# Designing a minibinder against a Cro/CI family transcriptional regulator

A tyrosine in a short loop between helices marks the site examined here, on a Cro/CI family transcriptional regulator from Betaproteobacteria. Its intended partner is a minibinder of 76 residues.

Target sequence: MVRSHLVELMRRHYLKATELARLANVNRSTVAALTRDRATRVDLSALERICTVLGCGLGDLLEIVPDEPRQNDNPPTARAT

Starting binder sequence: GPSDEELDRIMPPDEIKRIAEGRLRDHGGEDPAKMKEKLVPIVHIHKPDAPDKAPALADKILAKVKELAEEKAASQ

Predicted starting complex, target first:
């Protein structure tokens, strides 16, 4: 599955979802979907604009992780770097 | 430098306070000079149309962090 790190990136820069949506010129629903790991379709240009605002790479925003469909008790917080 | 009225127009006091509260919560023991270096790019992200004001706004946020830290210490 694909995990979004948008919540952590926004927290790191003290950005609210409304501020990021405005700065990146993306719909608030797109930001909300990414913060909830519910996005199944995202415009590539929207991802580019979000990464540009945050000054990060796409790999900093999105990560492929093992899929665990029956339980979701493995939070993504254990990623070290 | 820029006046307080000009800076408040660019980044209102409630936005200054919100960023300062977050910085105090996450990095409250950080050296002020190092904190300012980190705050400048954060301000630039929030206000990309005023890059020349980012150092002054970072100073305002840093002053607010100090104020909030003193208030917290006084309540303990």
């Amino acid at each position: 599955m694909v995990r979004s790190h948008l919540v952590e990136l926004m927290r790191r820069h003290y950005l609210k979802a409304t501020e990021l949506a405005r700065l990146a010129n993306v719909n608030r629903s797109t930001v909300a979907a990414l913060t909830r790991d519910r996005a199944t379709r995202v415009d590539l240009s929207a991802l580019e604009r979000i990464c540009t605002v945050l000054g990060c790479g796409l790999g900093d925003l999105l990560e492929i992780v093992p899929d665990e469909p029956r339980q979701n008790d493995n939070p993504p917080t254990a990623r070290a770097t | 430098g820029p006046s307080d009225e000009e800076l408040d127009r660019i980044m209102p006091p409630d936005e200054i306070k919100r960023i300062a509260e977050g910085r105090l919560r996450d990095h409250g023991g950080e050296d002020p000079a190092k904190m300012k270096e980190k705050l400048v790019p954060i301000v630039h992200i929030h206000k990309p149309d005023a890059p020349d004001k980012a150092p002054a706004l970072a100073d305002k946020i840093l002053a607010k962090v100090k104020e909030l830290a003193e208030e917290k210490a006084a309540s303990q």

All structures and outcomes below come from computation, and none has been measured.

The tyrosine is target Tyr14, flanked by His13 and Leu15, with the charged Arg11, Lys16 and Glu19 nearby. The binder faces this stretch with helices 2 and 3. Each step makes one or two changes to the incumbent, the best design so far, and only an improvement is carried forward. Changes always refer to the binder.

## Step 1: I45E

The I45E mutant looks like a large step backward in predicted binding. Ile45, on binder helix 3, rests against target His13 and Leu15, but with glutamate there, no reliable complex emerges. A likely reason is the cost of pulling a carboxylate out of water and setting it beside a leucine. The starting design remains the incumbent.

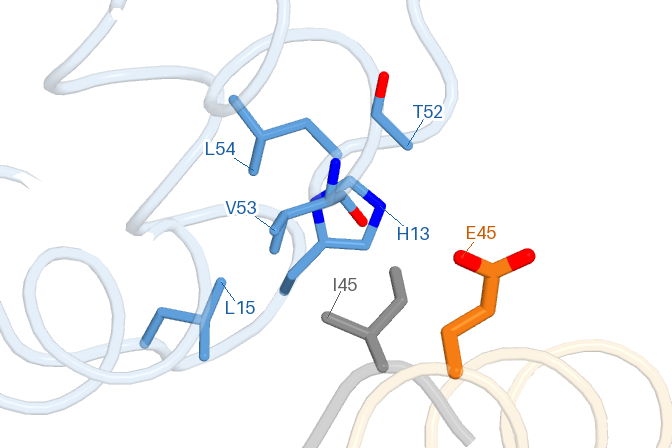
I45E, with the variant laid onto the earlier pose, showing the old side chain in gray, the new in orange, and target His13, Leu15, Thr52, Val53 and Leu54 in blue. Throughout, dashed lines are the polar contacts of just the one model drawn; the text follows the consensus of the predictions, so the two can differ.

## Step 2: I19K

The I19K variant is predicted to bind the target far less strongly than the incumbent. Ile19, on binder helix 2, lies against target Tyr14, whereas the lysine variant cannot be placed with confidence. A charged tip is probably ill suited to this nonpolar contact, and the change is dropped.

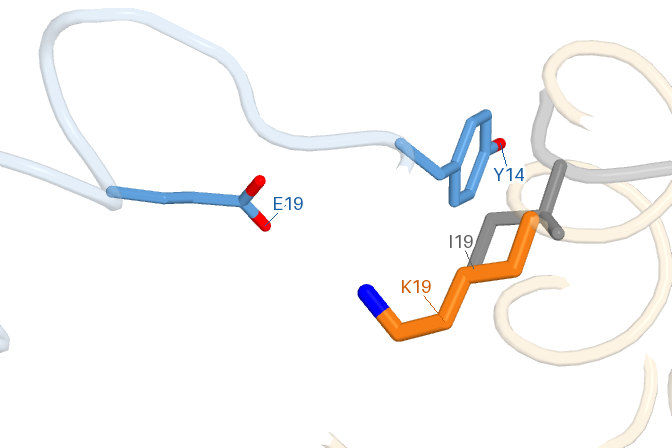
I19K beside target Tyr14 and Glu19.

## Step 3: E15M and H46K

With E15M and H46K on the binder, computed affinity falls sharply. Methionine removes a negative charge on helix 2 near target Glu19, seemingly a sensible exchange. However, His46 on binder helix 3 hydrogen-bonds to the backbone of target His13 and Tyr14 and touches Leu15. Its loss may explain why no convincing complex forms, though the two effects cannot be separated. Neither change is kept.

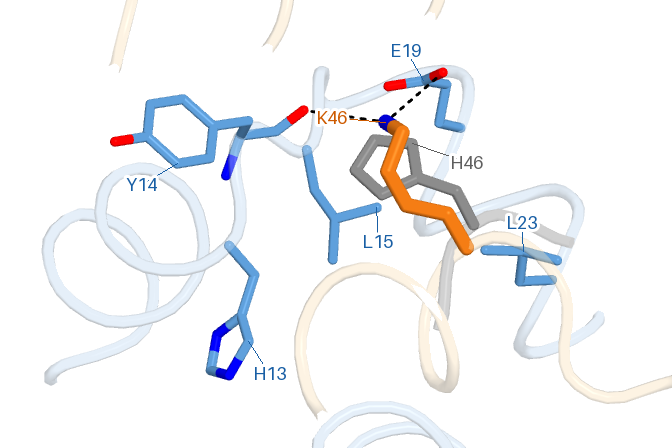
H46K among target His13, Tyr14, Leu15, Glu19 and Leu23.

## Step 4: R23W and D26E

The prediction for R23W with D26E is a probable gain in affinity. On binder helix 2, Trp23 meets target Tyr14 as arginine did, now offering a broad aromatic face. Glu26 trades the aspartate's salt bridge with target Arg11 for a hydrogen bond to Tyr14, and binder Ile45 gains contact with target Leu54. Any of these could contribute, so the pair shares the credit and becomes the new incumbent.

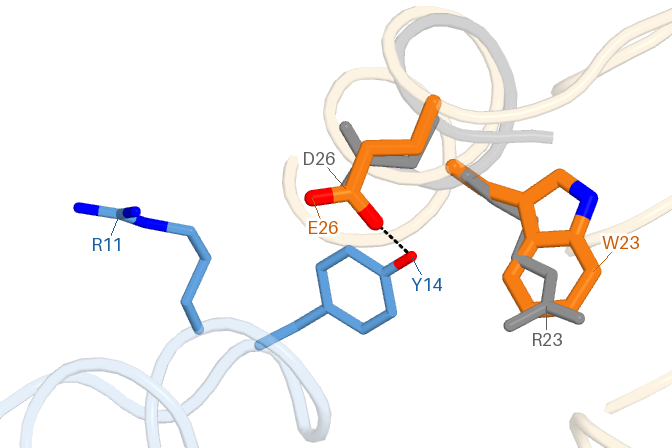
R23W and D26E with target Arg11 and Tyr14.

## Step 5: E15H and R18E

The E15H, R18E mutant looks like a setback for predicted binding. Arg18, on binder helix 2, hydrogen-bonds to the target's Tyr14 backbone, pairs with Glu19 and leans on Lys16 despite their like charges. Glu18 forms a salt bridge with Lys16 instead, but loses the backbone bond and brings its negative charge near Glu19, which binder His15 only grazes. The trade appears unfavorable, although E15H may share the blame. The incumbent stands.

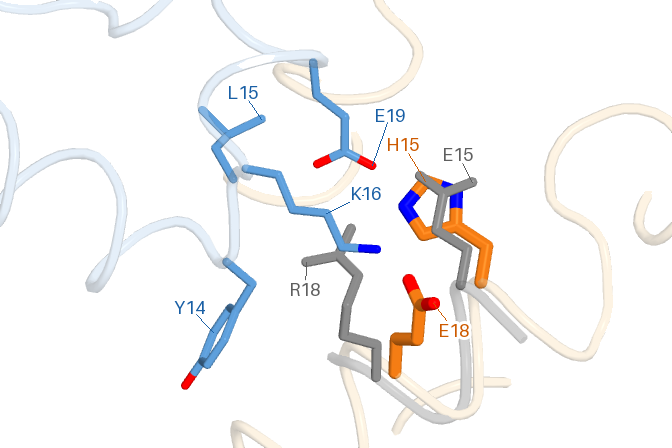
R18E and E15H near target Tyr14, Leu15, Lys16 and Glu19.

## Step 6: I42V

The I42V variant is expected to bind less strongly than the incumbent. Ile42, on binder helix 3, spans target His13 and Tyr14. Valine, shorter by a carbon, keeps His13 but no longer reaches the tyrosine. That lost packing plausibly accounts for the decline, and isoleucine stays.

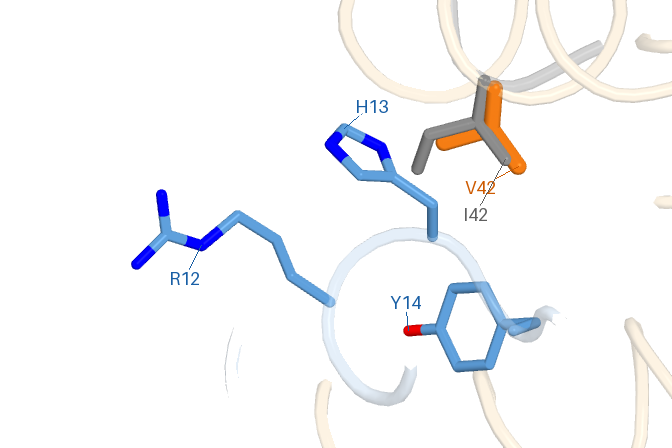
I42V beside target Arg12, His13 and Tyr14.

## Step 7: I19F and E26K

With I19F and E26K, modelled affinity drops far below the incumbent's. Both original residues contact target Tyr14, but the variant sits differently: Phe19 brushes target Thr52, while Lys26 lies against target Glu48 and Arg49, forming a salt bridge with the former. Extra bulk, reversed charge or both may upset the original fit. A new salt bridge is evidently no guarantee of a better interface, and the pair is discarded.

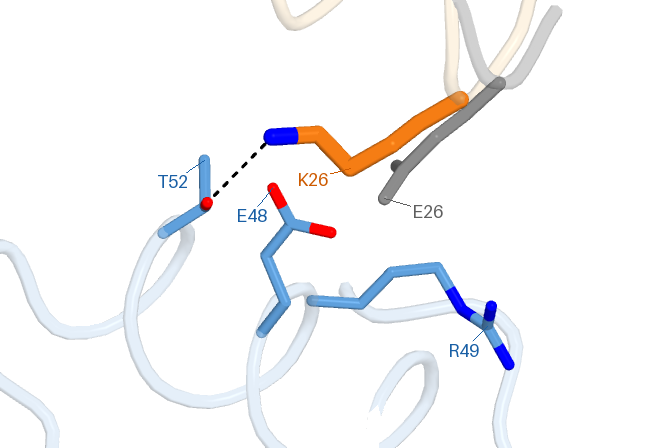
E26K, with the old binder laid onto the new pose, near target Glu48, Arg49 and Thr52.

## Step 8: I19V and W23F

For I19V with W23F, the calculation points to a likely gain in affinity. Both helix 2 side chains shrink while staying hydrophobic and in contact with target Tyr14. Binder Ile45 loses its contact with target Leu54, so the contacts alone do not explain the gain. Perhaps the smaller pair accommodates the tyrosine ring more comfortably. Both changes enter the incumbent, which now carries Val19, Phe23 and Glu26.

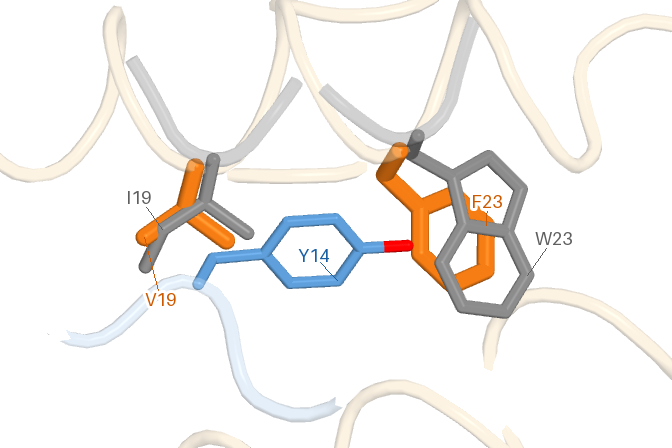
I19V and W23F with target Tyr14.

## Step 9: I42L

The I42L mutant looks like a major loss in computed binding. Leucine touches target His13 and Tyr14 just as isoleucine does, yet binder His46, a helical turn away, loses its hydrogen bond to the Tyr14 backbone. Moving the side chain's branch point may shift the local packing enough to disturb that bond. Together with I42V, this suggests that position 42 depends on shape as well as hydrophobicity. Ile42 is retained.

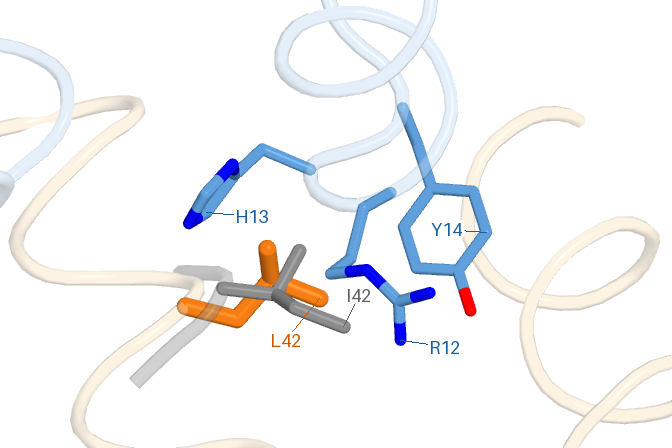
I42L alongside target Arg12, His13 and Tyr14.

## Step 10: R18S and F23W

The variant with R18S and F23W is predicted to bind much less strongly, and no dependable arrangement is found for it. Serine is too short to reproduce the reach of binder Arg18 to target Tyr14, Lys16 and Glu19. Tryptophan, like phenylalanine, has already packed against Tyr14 in an incumbent, so suspicion falls mainly on R18S, without proof. Both changes are set aside.

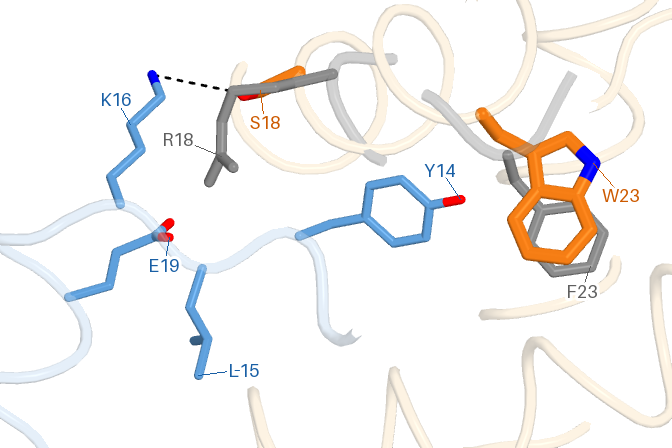
R18S and F23W near target Tyr14, Leu15, Lys16 and Glu19.

## Step 11: G22M and H46S

With G22M and H46S on the binder, predicted affinity decreases greatly. Gly22, on helix 2, only skims target Tyr14, while binder His46 holds the neighboring target backbone. The variant adopts another orientation, with Met22 against target Glu48 and Leu58, and Ser46 against target Leu44. Methionine may crowd the tyrosine, or serine may fall short of the backbone. The incumbent is unchanged.

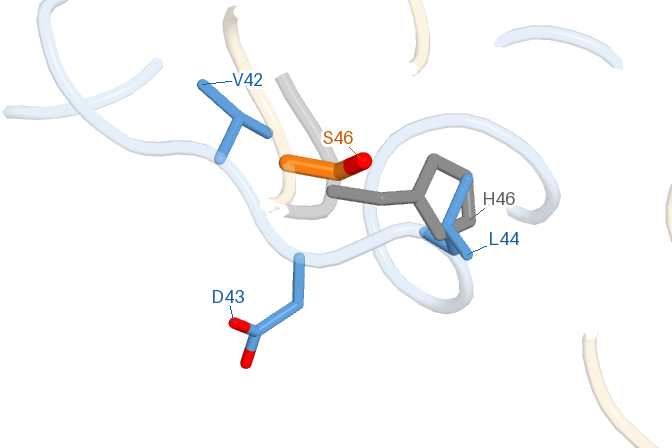
H46S, with the old binder laid onto the new pose, near target Val42, Asp43 and Leu44.

## Step 12: R18K

The computed verdict on R18K is probably a large loss in affinity. Lysine preserves the positive charge that pairs with target Glu19, yet the variant finds no well-defined placement. Charge alone therefore seems insufficient. Arginine's flat guanidinium group donates hydrogen bonds in several directions, which may let it engage Glu19 and the target's Tyr14 backbone together. Arg18 stays.

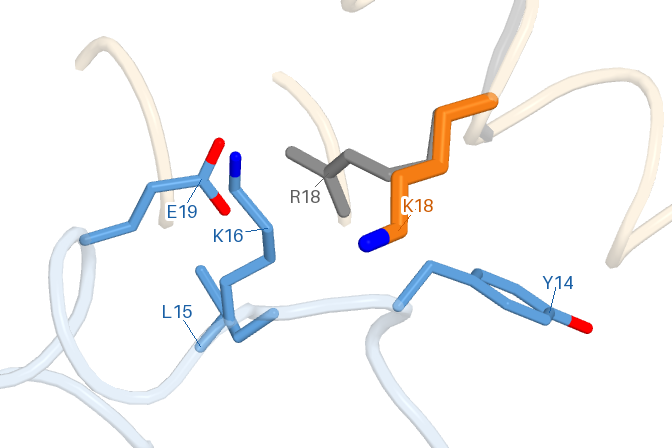
R18K, with the variant laid onto the earlier pose, beside target Tyr14, Leu15, Lys16 and Glu19.

## Step 13: E26D

The E26D mutant looks like an improvement in predicted binding. In the current incumbent, Glu26 both forms a salt bridge with target Arg11 and hydrogen-bonds to target Tyr14. Aspartate keeps these interactions and also nestles against the tyrosine, perhaps because a shorter chain suits the gap. This variant becomes the incumbent, restoring the residue replaced in step 4. A change carried forward in a pair need not be the best choice once its neighbors differ.

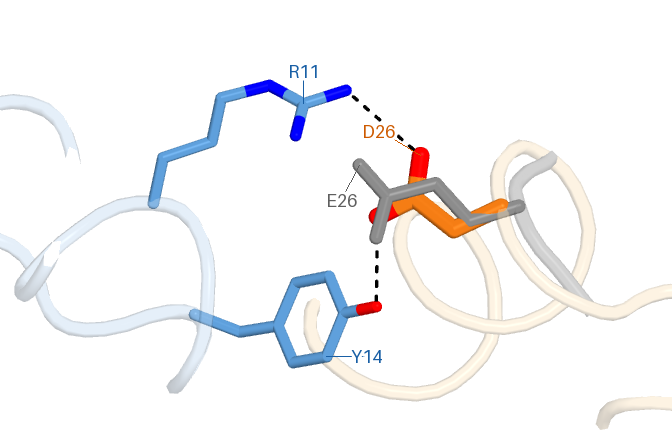
E26D with target Arg11 and Tyr14.

## Step 14: D26E and H46L

The D26E, H46L variant is expected to bind far more weakly, and it yields no trustworthy complex. D26E undoes the preceding gain at target Tyr14. Leucine at binder position 46 could in principle touch target Leu15, but its side chain cannot replace histidine's hydrogen bonds to the target backbone. Both changes may contribute, and neither is adopted.

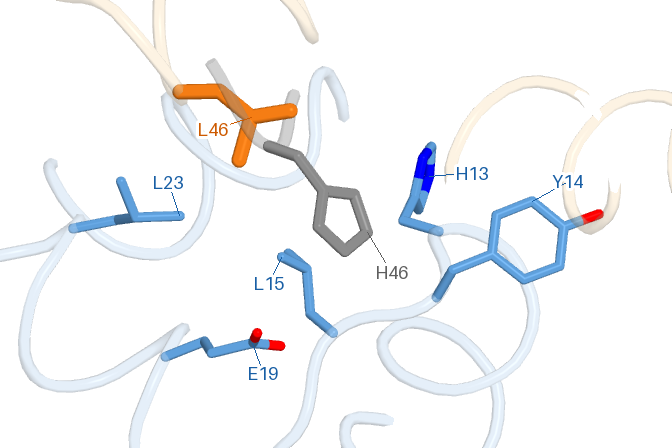
H46L among target His13, Tyr14, Leu15, Glu19 and Leu23.

## Step 15: F23M and H46K

With F23M and H46K, modelled affinity decreases relative to the incumbent. Met23 maintains contact with target Tyr14. Lys46 keeps the bond to that residue's backbone and the contact with target Leu15, and adds a salt bridge to Glu19, but gives up the bond to His13.

Elsewhere, the backbone of binder Gly22 gains a hydrogen bond to Tyr14, and binder Arg25 no longer lies near the like charge of target Arg11. However, binder Asp26 loses its Arg11 salt bridge and its packing against Tyr14. The losses apparently outweigh the gains, and the incumbent holds.

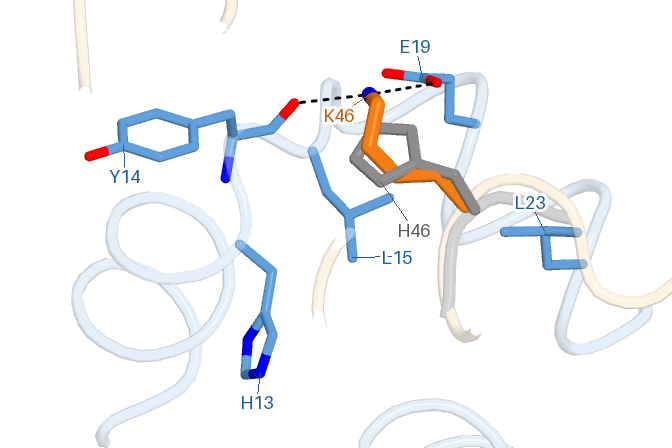
H46K near target His13, Tyr14, Leu15, Glu19 and Leu23.

## Step 16: I16V and M35Q

For I16V with M35Q, the prediction is probably no real difference in affinity. Neither position 16 on binder helix 2 nor position 35 on helix 3 touches the target consistently, before or after the change. A neutral result fits that picture, and the incumbent is kept.

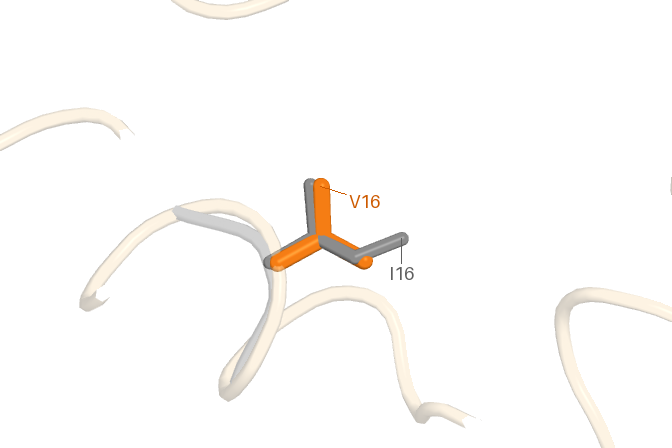
I16V, with no target residue close enough to be drawn.

## Step 17: R18L and F23Y

The R18L, F23Y mutant looks like a steep decline in predicted binding. Leu18 makes only glancing contact with target Lys16 and lacks arginine's polar links to target Tyr14 and Glu19. Tyr23 still lies against Tyr14, although binder Asp26 stops packing there. Losing arginine is the likelier cause, given step 12, but the added hydroxyl is not tested alone. The pair is rejected.

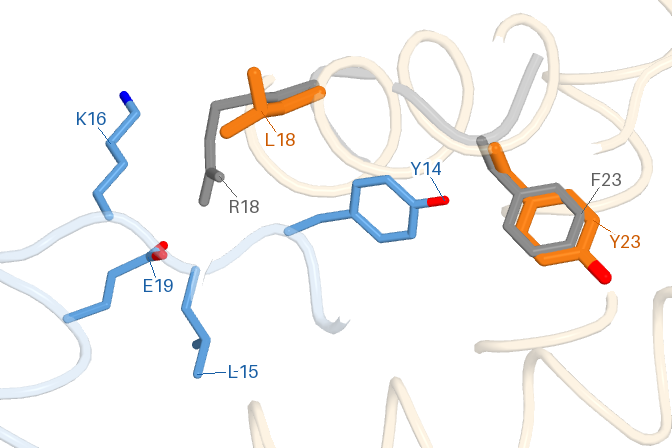
R18L and F23Y beside target Tyr14, Leu15, Lys16 and Glu19.

## What this target wants from a binder

The best design overall is the incumbent from step 13: GPSDEELDRIMPPDEIKRVAEGFLRDHGGEDPAKMKEKLVPIVHIHKPDAPDKAPALADKILAKVKELAEEKAASQ

It differs from the start only by I19V and R23F, yet its predicted binding is far better, and its interface is modelled with confidence.

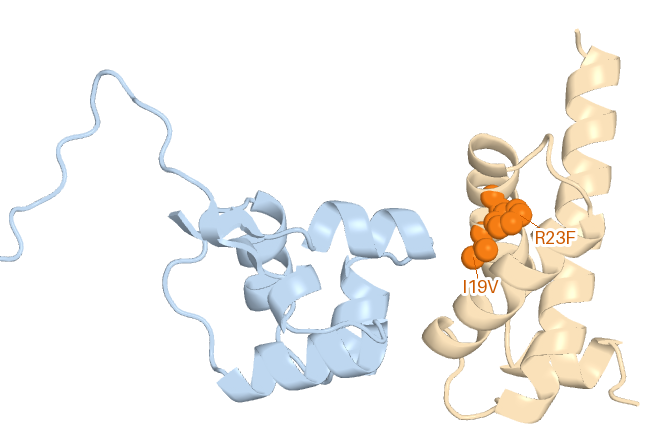
The final complex, with the target in pale blue, the binder in pale orange and side chains that differ from the start as orange spheres.

The predictions favor a binder that surrounds target Tyr14 and hydrogen-bonds to the backbone there. On binder helix 2, they favor a compact hydrophobic residue at 19 together with an aromatic one at 23, valine and phenylalanine being the best pair tried. Beside that pair, aspartate is preferred to glutamate at 26, where it engages target Arg11 and Tyr14. Position 18 calls for arginine, linking the Tyr14 backbone to target Glu19; even lysine is a poor substitute.

On binder helix 3, they favor Ile42 against target His13 and Tyr14, and the nonpolar Ile45 against target His13, Leu15 and Leu54. Binder His46 supplies backbone hydrogen bonds, and every variant lacking it fares worse, although each also carries a second change.

The changes to avoid, by these predictions, are lysine at 19, glutamate at 45, valine or leucine at 42, and replacement of Arg18. Bulk at 19 or 22 and positive charge at 26 are also suspect, though the evidence against them comes only from paired changes.